Editing a minibinder against a fungal PBDC1 homolog

The starting design was a 64-residue minibinder that lay against its target, the fungal Protein PBDC1 homolog, using its second and third helices and the loop between them. Every structure and binding effect described here was calculated, not measured.

The target sequence: MSLTQQIDPDNVPNYEDMEKQFAVKAVQHMTVYWSILEKLPGSRLRLTRLDDQIFEHFKREFPDFDPAQELDEDAMKSKQGKEKWRKFSMAYEKGDNKIEDYNFGTMLRKSPKTEYGEKETIFAVRMQFYAIEIARNRAGLNDWIYENAQKEQKKS

The starting binder: MTLEEEVLEIIKTSKSKEEAKDRIVDLLYERNRDSYDGDKYLELILKVLDEGEERIDEVFDKNR

The predicted pose of the binder on its target:
Amino acid sequence: MSLTQQIDPDNVPNYEDMEKQFAVKAVQHMTVYWSILEKLPGSRLRLTRLDDQIFEHFKREFPDFDPAQELDEDAMKSKQGKEKWRKFSMAYEKGDNKIEDYNFGTMLRKSPKTEYGEKETIFAVRMQFYAIEIARNRAGLNDWIYENAQKEQKKS
Amino acid sequence: MTLEEEVLEIIKTSKSKEEAKDRIVDLLYERNRDSYDGDKYLELILKVLDEGEERIDEVFDKNR
């Protein structure tokens, strides 16, 4: 297991249990993020201390990316796509631009128009999540989540 | 001034629920700008929004 995880020394799981614990942490991150989007419009949310820098870096390296469109999962998982995203992510590994969780896992919706769901969700690295969700949030594409949650709250 | 005191002052001086929430998120960002842990940061935002929601509703339901 090359991923950074906290292991309980009193209960050391086998390899399969470690993979399940990593997935649990990604789902926990997803759950917290979704809950925030229900309470605050995404267009007003900041995800990192470097959101401006990540946004400009993402636009520079991925100039044809449209945050309103469904992700091209095959392109992201291709050999070329994985290398491009690895290079992007490594910019935040060390130094003044360090993001502590830059290589952690999380869950990412394929489209900003859907909720999280089995077929609508992919596993992603945190820097993919930050780049894409910052762009979605700044374009207002996640604000419907807040608006829908507010409509549900107004029911007595 | 503590975080709780600053949050309450924001709620009292804001013109709308939306303004109050926006100012609270900006406060949390500024307090955490120099040290960052993504999971802890999001958990703090959610906690403050959850705990402040009742107080936000009370202020803006009673004020004109």

The binder's third helix laid Leu42, Ile45 and Leu46 against a largely hydrophobic target patch around Val32 and Ile36, while its Asp50 and Glu53 paired with target Lys39. Its second helix met target Leu40, Arg44 and Arg46, and its loop reached target Leu47 and Thr48. Each variant was compared with the best design so far, the template.

The first variant, with methionine in place of Tyr41 and histidine in place of Leu46, underperformed the starting design in silico. Methionine lost the tyrosine's packing on target Leu47. Histidine gained a hydrogen bond to target Ser35 but no longer touched target Lys39. Either loss of packing could have been responsible.

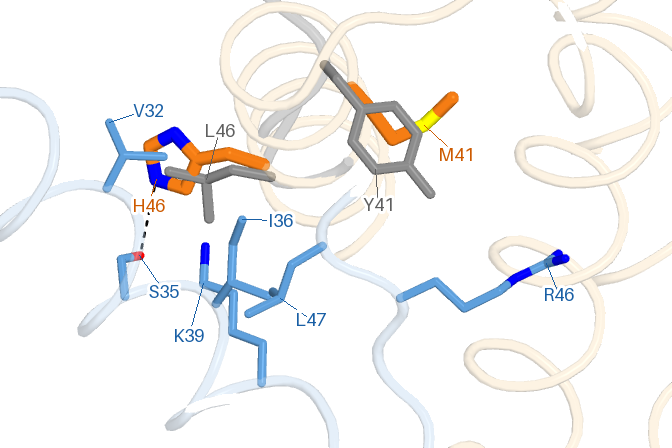
Histidine at 46 and methionine at 41 (new side chains orange, old gray), with target residues including Ile36 and Leu47 (blue). These views use one predicted model apiece and draw its polar contacts as dashes; the discussion ignores those that don't recur across predictions.

Histidine in place of Tyr29, methionine in place of Glu43 and glutamate in place of Asp50 together outperformed the starting design in silico, and became the template. Histidine still rested on target Arg46 and Arg49, and Glu50 on target Lys39, though a hydrogen bond and a salt bridge were lost. Methionine plausibly suited the target's greasy Val32 better than a charged glutamate, but no edit was tested alone.

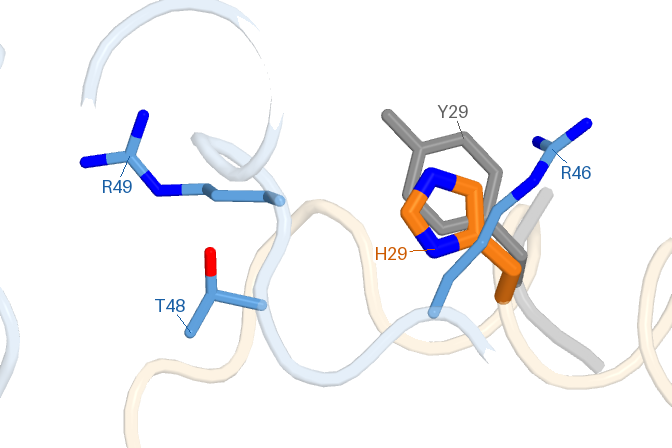
Histidine in place of Tyr29, with target Arg46, Thr48 and Arg49.

With glycine in place of Asp22, alanine in place of Tyr41 and valine in place of Ile45, the design underperformed in silico. All three side chains shrank. Valine still reached target Ile36, but glycine gave up a salt bridge to target Arg44, and alanine lost both the packing on target Leu47 and a hydrogen bond to the target's Arg46 backbone.

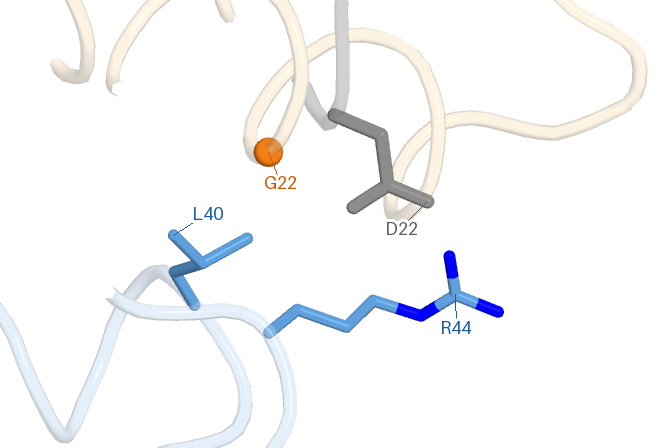
Glycine in place of Asp22, with target Leu40 and Arg44.

Next came aspartate in place of Glu18, phenylalanine in place of Lys21 and phenylalanine in place of Tyr36, which underperformed badly in silico. Asp18 found a salt bridge to target Arg44, but Phe21 traded a hydrogen bond to the target's Lys39 backbone for packing on target Leu40. Phe36 lost steady contact, where tyrosine had touched target Arg49, Ile99 and Glu100.

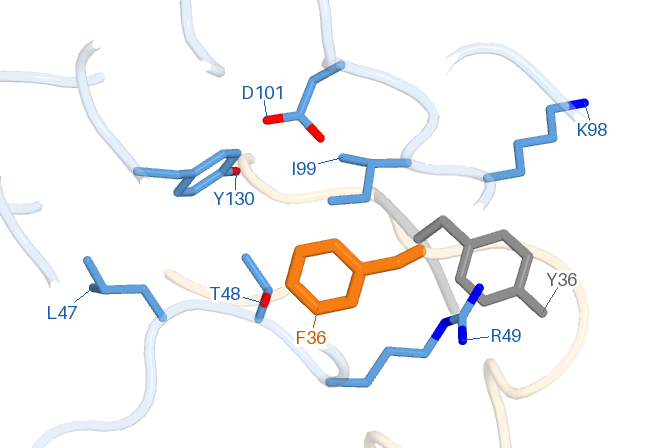
Phenylalanine in place of Tyr36, with target residues including Arg49 and Ile99.

Arginine in place of Asp22, tyrosine in place of Arg33 and serine in place of Asp37 ran level with the template in silico, so the template stayed. Arg22 lost the pairing with target Arg44, and Tyr33 only grazed the target. Serine removed a negative charge near target Glu100, and that relief may have offset the loss.

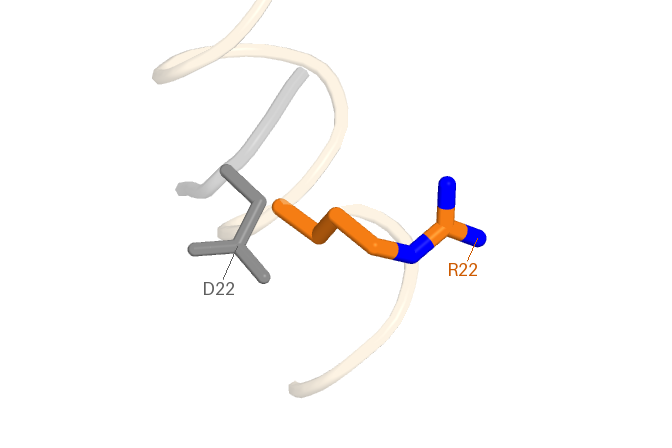
Arginine in place of Asp22, with the old binder overlaid on the new pose and no target residue near enough to draw.

Glutamate in place of Tyr41, on its own, underperformed by a wide margin in silico. It hardly reached target Leu47, and the hydrogen bond to the target's Arg46 backbone disappeared. A short, charged side chain was apparently a poor substitute for a ring covering a leucine.

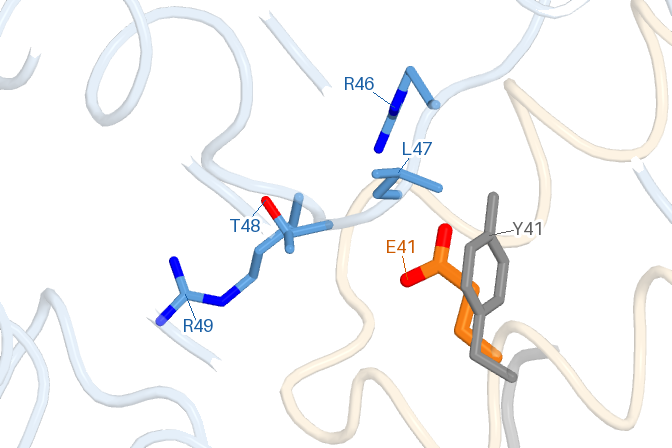
Glutamate in place of Tyr41, with target residues Arg46 through Arg49.

Phenylalanine in place of Tyr36, this time alone, made no real difference in silico and was not kept. The ring settled on target Leu47, Thr48 and Arg49, letting go of target Ile99 and Glu100. The hydroxyl seemed dispensable, which suggested that the earlier triple edit had suffered mainly at binder position 18 or 21.

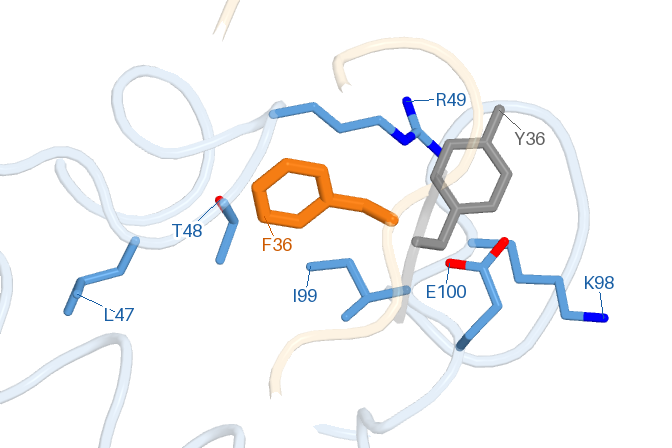
Phenylalanine in place of Tyr36, with target residues including Leu47, Arg49 and Glu100.

A variant with glutamate in place of Leu46 heavily underperformed in silico. Like histidine, glutamate hydrogen-bonded to target Ser35, but it put a charge against target Val32 and Ile36, where shedding water was probably costly. Target Lys39 also lost its contacts with binder positions 46, 50 and 53.

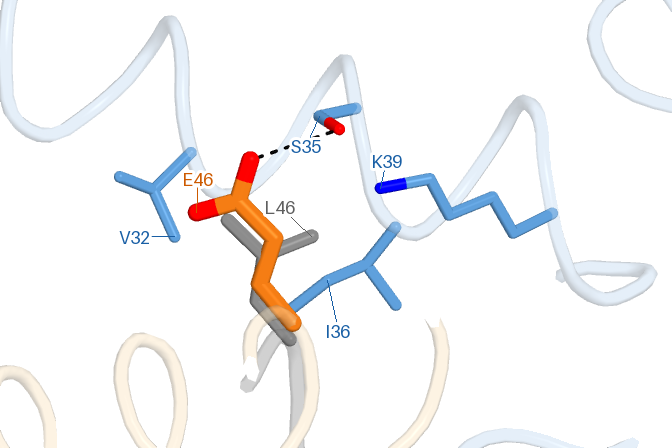
Glutamate in place of Leu46, with target Val32, Ser35, Ile36 and Lys39.

Proline in place of Gly38 outperformed the template in silico and was carried forward. Glycine had scarcely met the target, whereas the proline ring packed on target Thr48, Ile99, Asp101 and Tyr130. Proline also fits well at the start of a helix, so it may have stiffened the binder while filling a gap. Neighboring contacts grew, although salt bridges to target Arg46 and Arg126 dropped away.

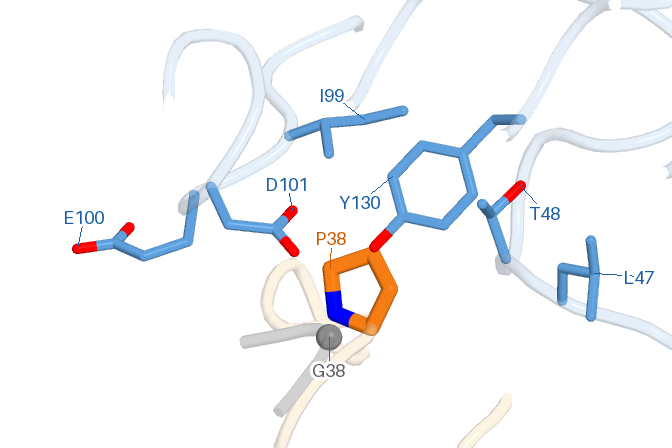
Proline in place of Gly38, with target residues including Thr48, Ile99, Asp101 and Tyr130.

In silico, tyrosine in place of Leu46 with leucine in place of Glu53 underperformed severely. Tyrosine stayed on the hydrophobic patch but lost target Lys39, perhaps fitting less neatly than leucine. Leu53 touched that lysine, but could keep neither the salt bridge to it nor the hydrogen bond to target Gln153.

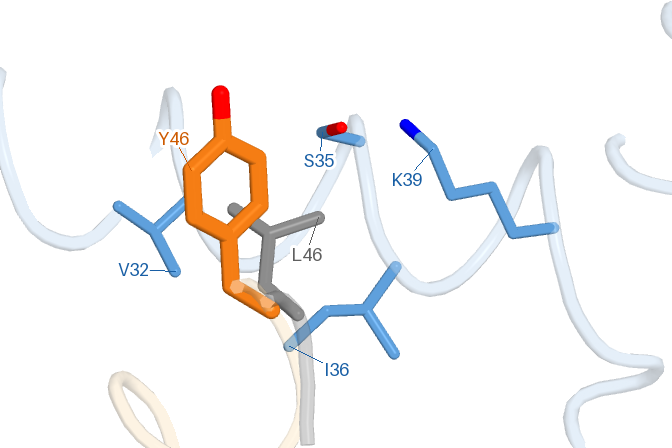
Tyrosine in place of Leu46, with target Val32, Ser35, Ile36 and Lys39.

Methionine in place of Tyr36 underperformed in silico. In this template, tyrosine packed on target Arg49 and Lys98 while its backbone hydrogen-bonded to that of target Glu100. The flexible methionine held no lasting contact, which probably loosened the loop's grip.

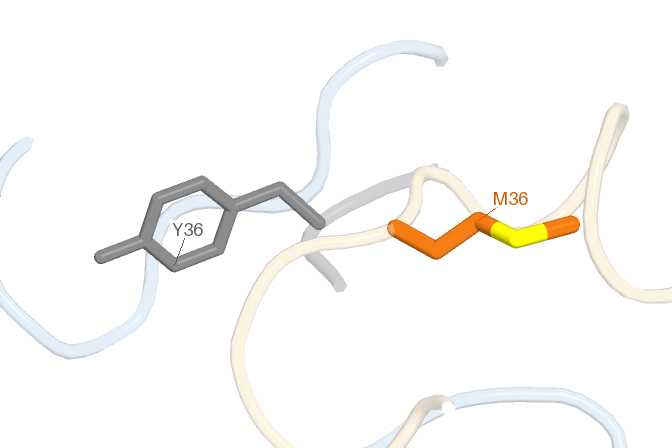
Methionine in place of Tyr36, with the old binder superimposed on the new pose and no target residue within drawing range.

Histidine in place of Asp37, paired with tyrosine in place of Ile45, underperformed sharply in silico. Histidine stayed on target Glu100, and tyrosine reached beyond target Ile36 to Leu40 and Leu45. Yet the binder's Lys21, Asp22 and Leu42 each lost a contact, so the larger ring may have wedged the surfaces apart.

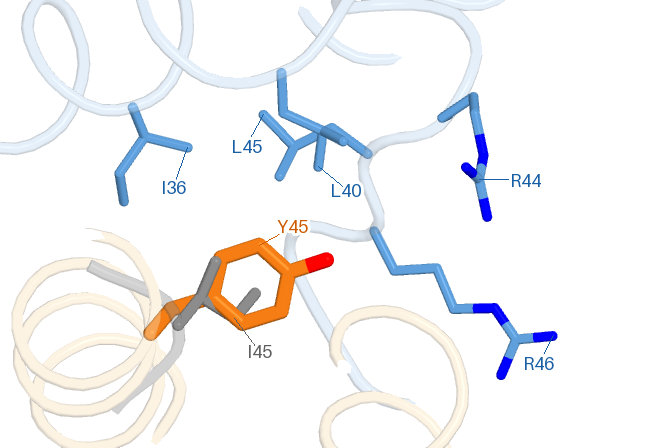
Tyrosine in place of Ile45, with target residues including Ile36, Leu40 and Leu45.

Tryptophan in place of Glu18, tyrosine in place of Lys21 and glutamine in place of Asp22 greatly underperformed in silico. The original side chains had made polar contacts with target Tyr146, Lys39 and Arg44, respectively. The variant could not be placed reliably on the target, so its contacts offered no explanation.

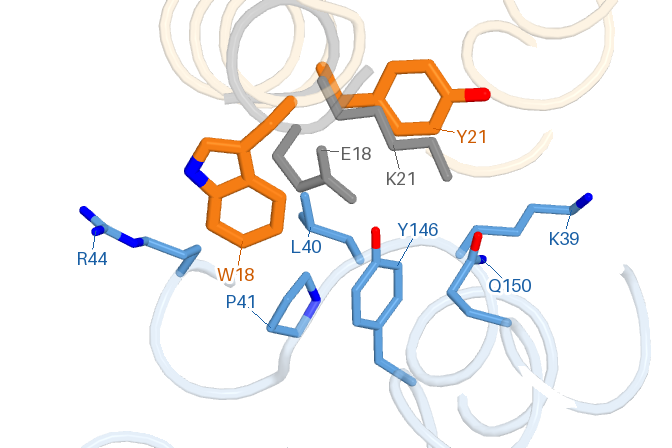
Tyrosine at 21 and tryptophan at 18, with target residues including Lys39, Arg44 and Tyr146.

Tyrosine in place of His29, glutamine in place of Arg33 and asparagine in place of Tyr36 matched the template in silico without displacing it. Tyr29 packed on target Arg46 and Arg49, and Gln33 remained peripheral. Asparagine kept the contacts with target Lys98 and Glu100 and hydrogen-bonded to target Arg49, hinting that a ring was not essential there.

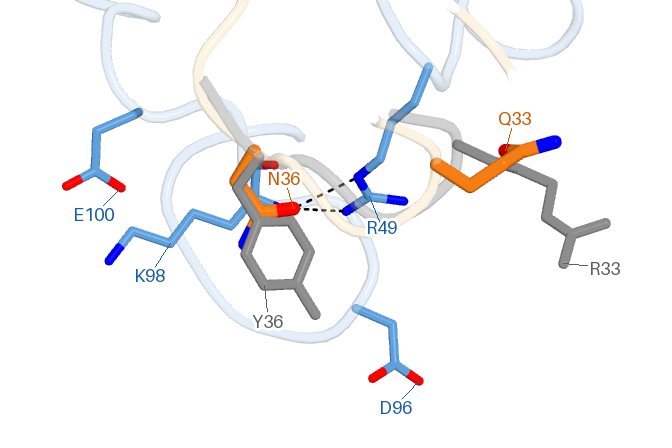
Asparagine at 36 and glutamine at 33, with target residues including Arg49, Lys98 and Glu100.

The combination of asparagine in place of Glu18 and arginine in place of Tyr36 underperformed in silico. Asn18 preserved the hydrogen bond to target Tyr146. Arg36 kept its backbone bond to target Glu100 but brought a positive charge beside target Arg49, making repulsion a plausible cause.

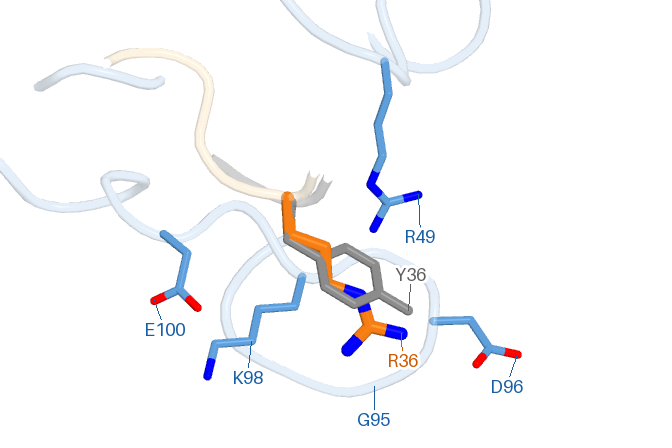
Arginine in place of Tyr36, with target residues including Arg49, Lys98 and Glu100.

Threonine in place of Tyr36, along with asparagine in place of Gly52, outperformed the template in silico and replaced it. Threonine kept the packing on target Lys98 and the backbone bond to target Glu100, and added a further hydrogen bond to that glutamate. Asn52 made no steady target contact, but may have steadied a helix that glycine left flexible, so the credit could not be assigned. The binder's Asp39 also regained its salt bridge to target Arg126.

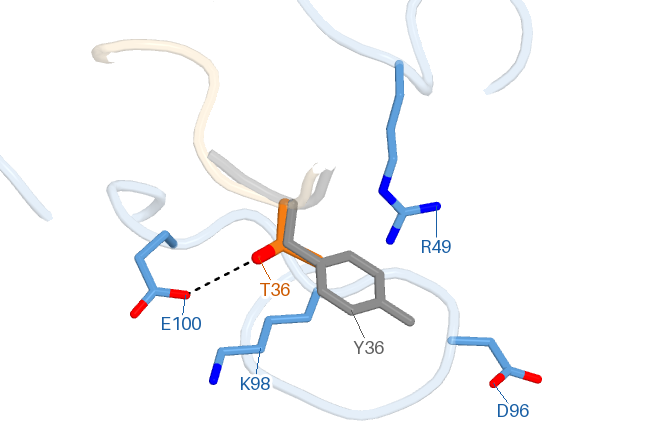
Threonine in place of Tyr36, with target Arg49, Asp96, Lys98 and Glu100.

That variant was the best overall. Carrying His29, Thr36, Pro38, Met43, Glu50 and Asn52, it far outperformed the starting design in silico, with a confidently predicted interface.

The final binder: MTLEEEVLEIIKTSKSKEEAKDRIVDLLHERNRDSTDPDKYLMLILKVLEENEERIDEVFDKNR

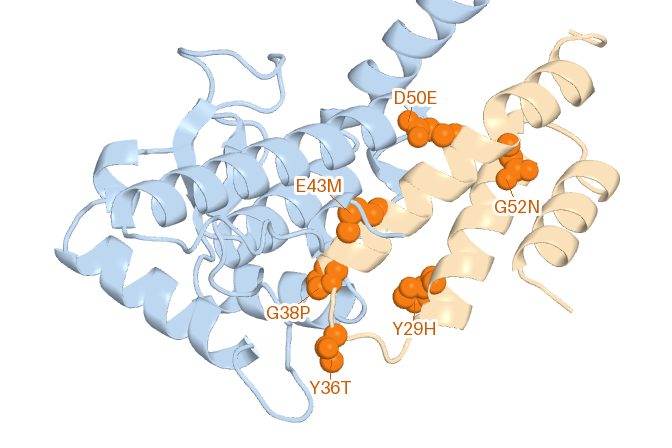
The final complex, with the target pale blue, the binder pale orange and side chains changed from the start as orange spheres.

The predictions favored a hydrophobic center with a polar rim. On the binder, that meant leucine at 46 and isoleucine at 45 against the target's Val32 and Ile36 patch, tyrosine at 41 over target Leu47, and proline at 38 against target Thr48 and Tyr130. Around these, the best design kept Lys21 on the target's backbone, set acidic residues at 22, 26, 39 and 53 against target Arg44, Arg46, Arg126 and Lys39, and used a small polar residue at 36 beside target Glu100.

The clearest edits to avoid were glutamate at binder position 41 or 46 and methionine at 36. Less certainly, since they came with other edits, the predictions also disfavored rings at 21, 45 or 46, a smaller side chain at 41, and a positive charge facing target Arg49.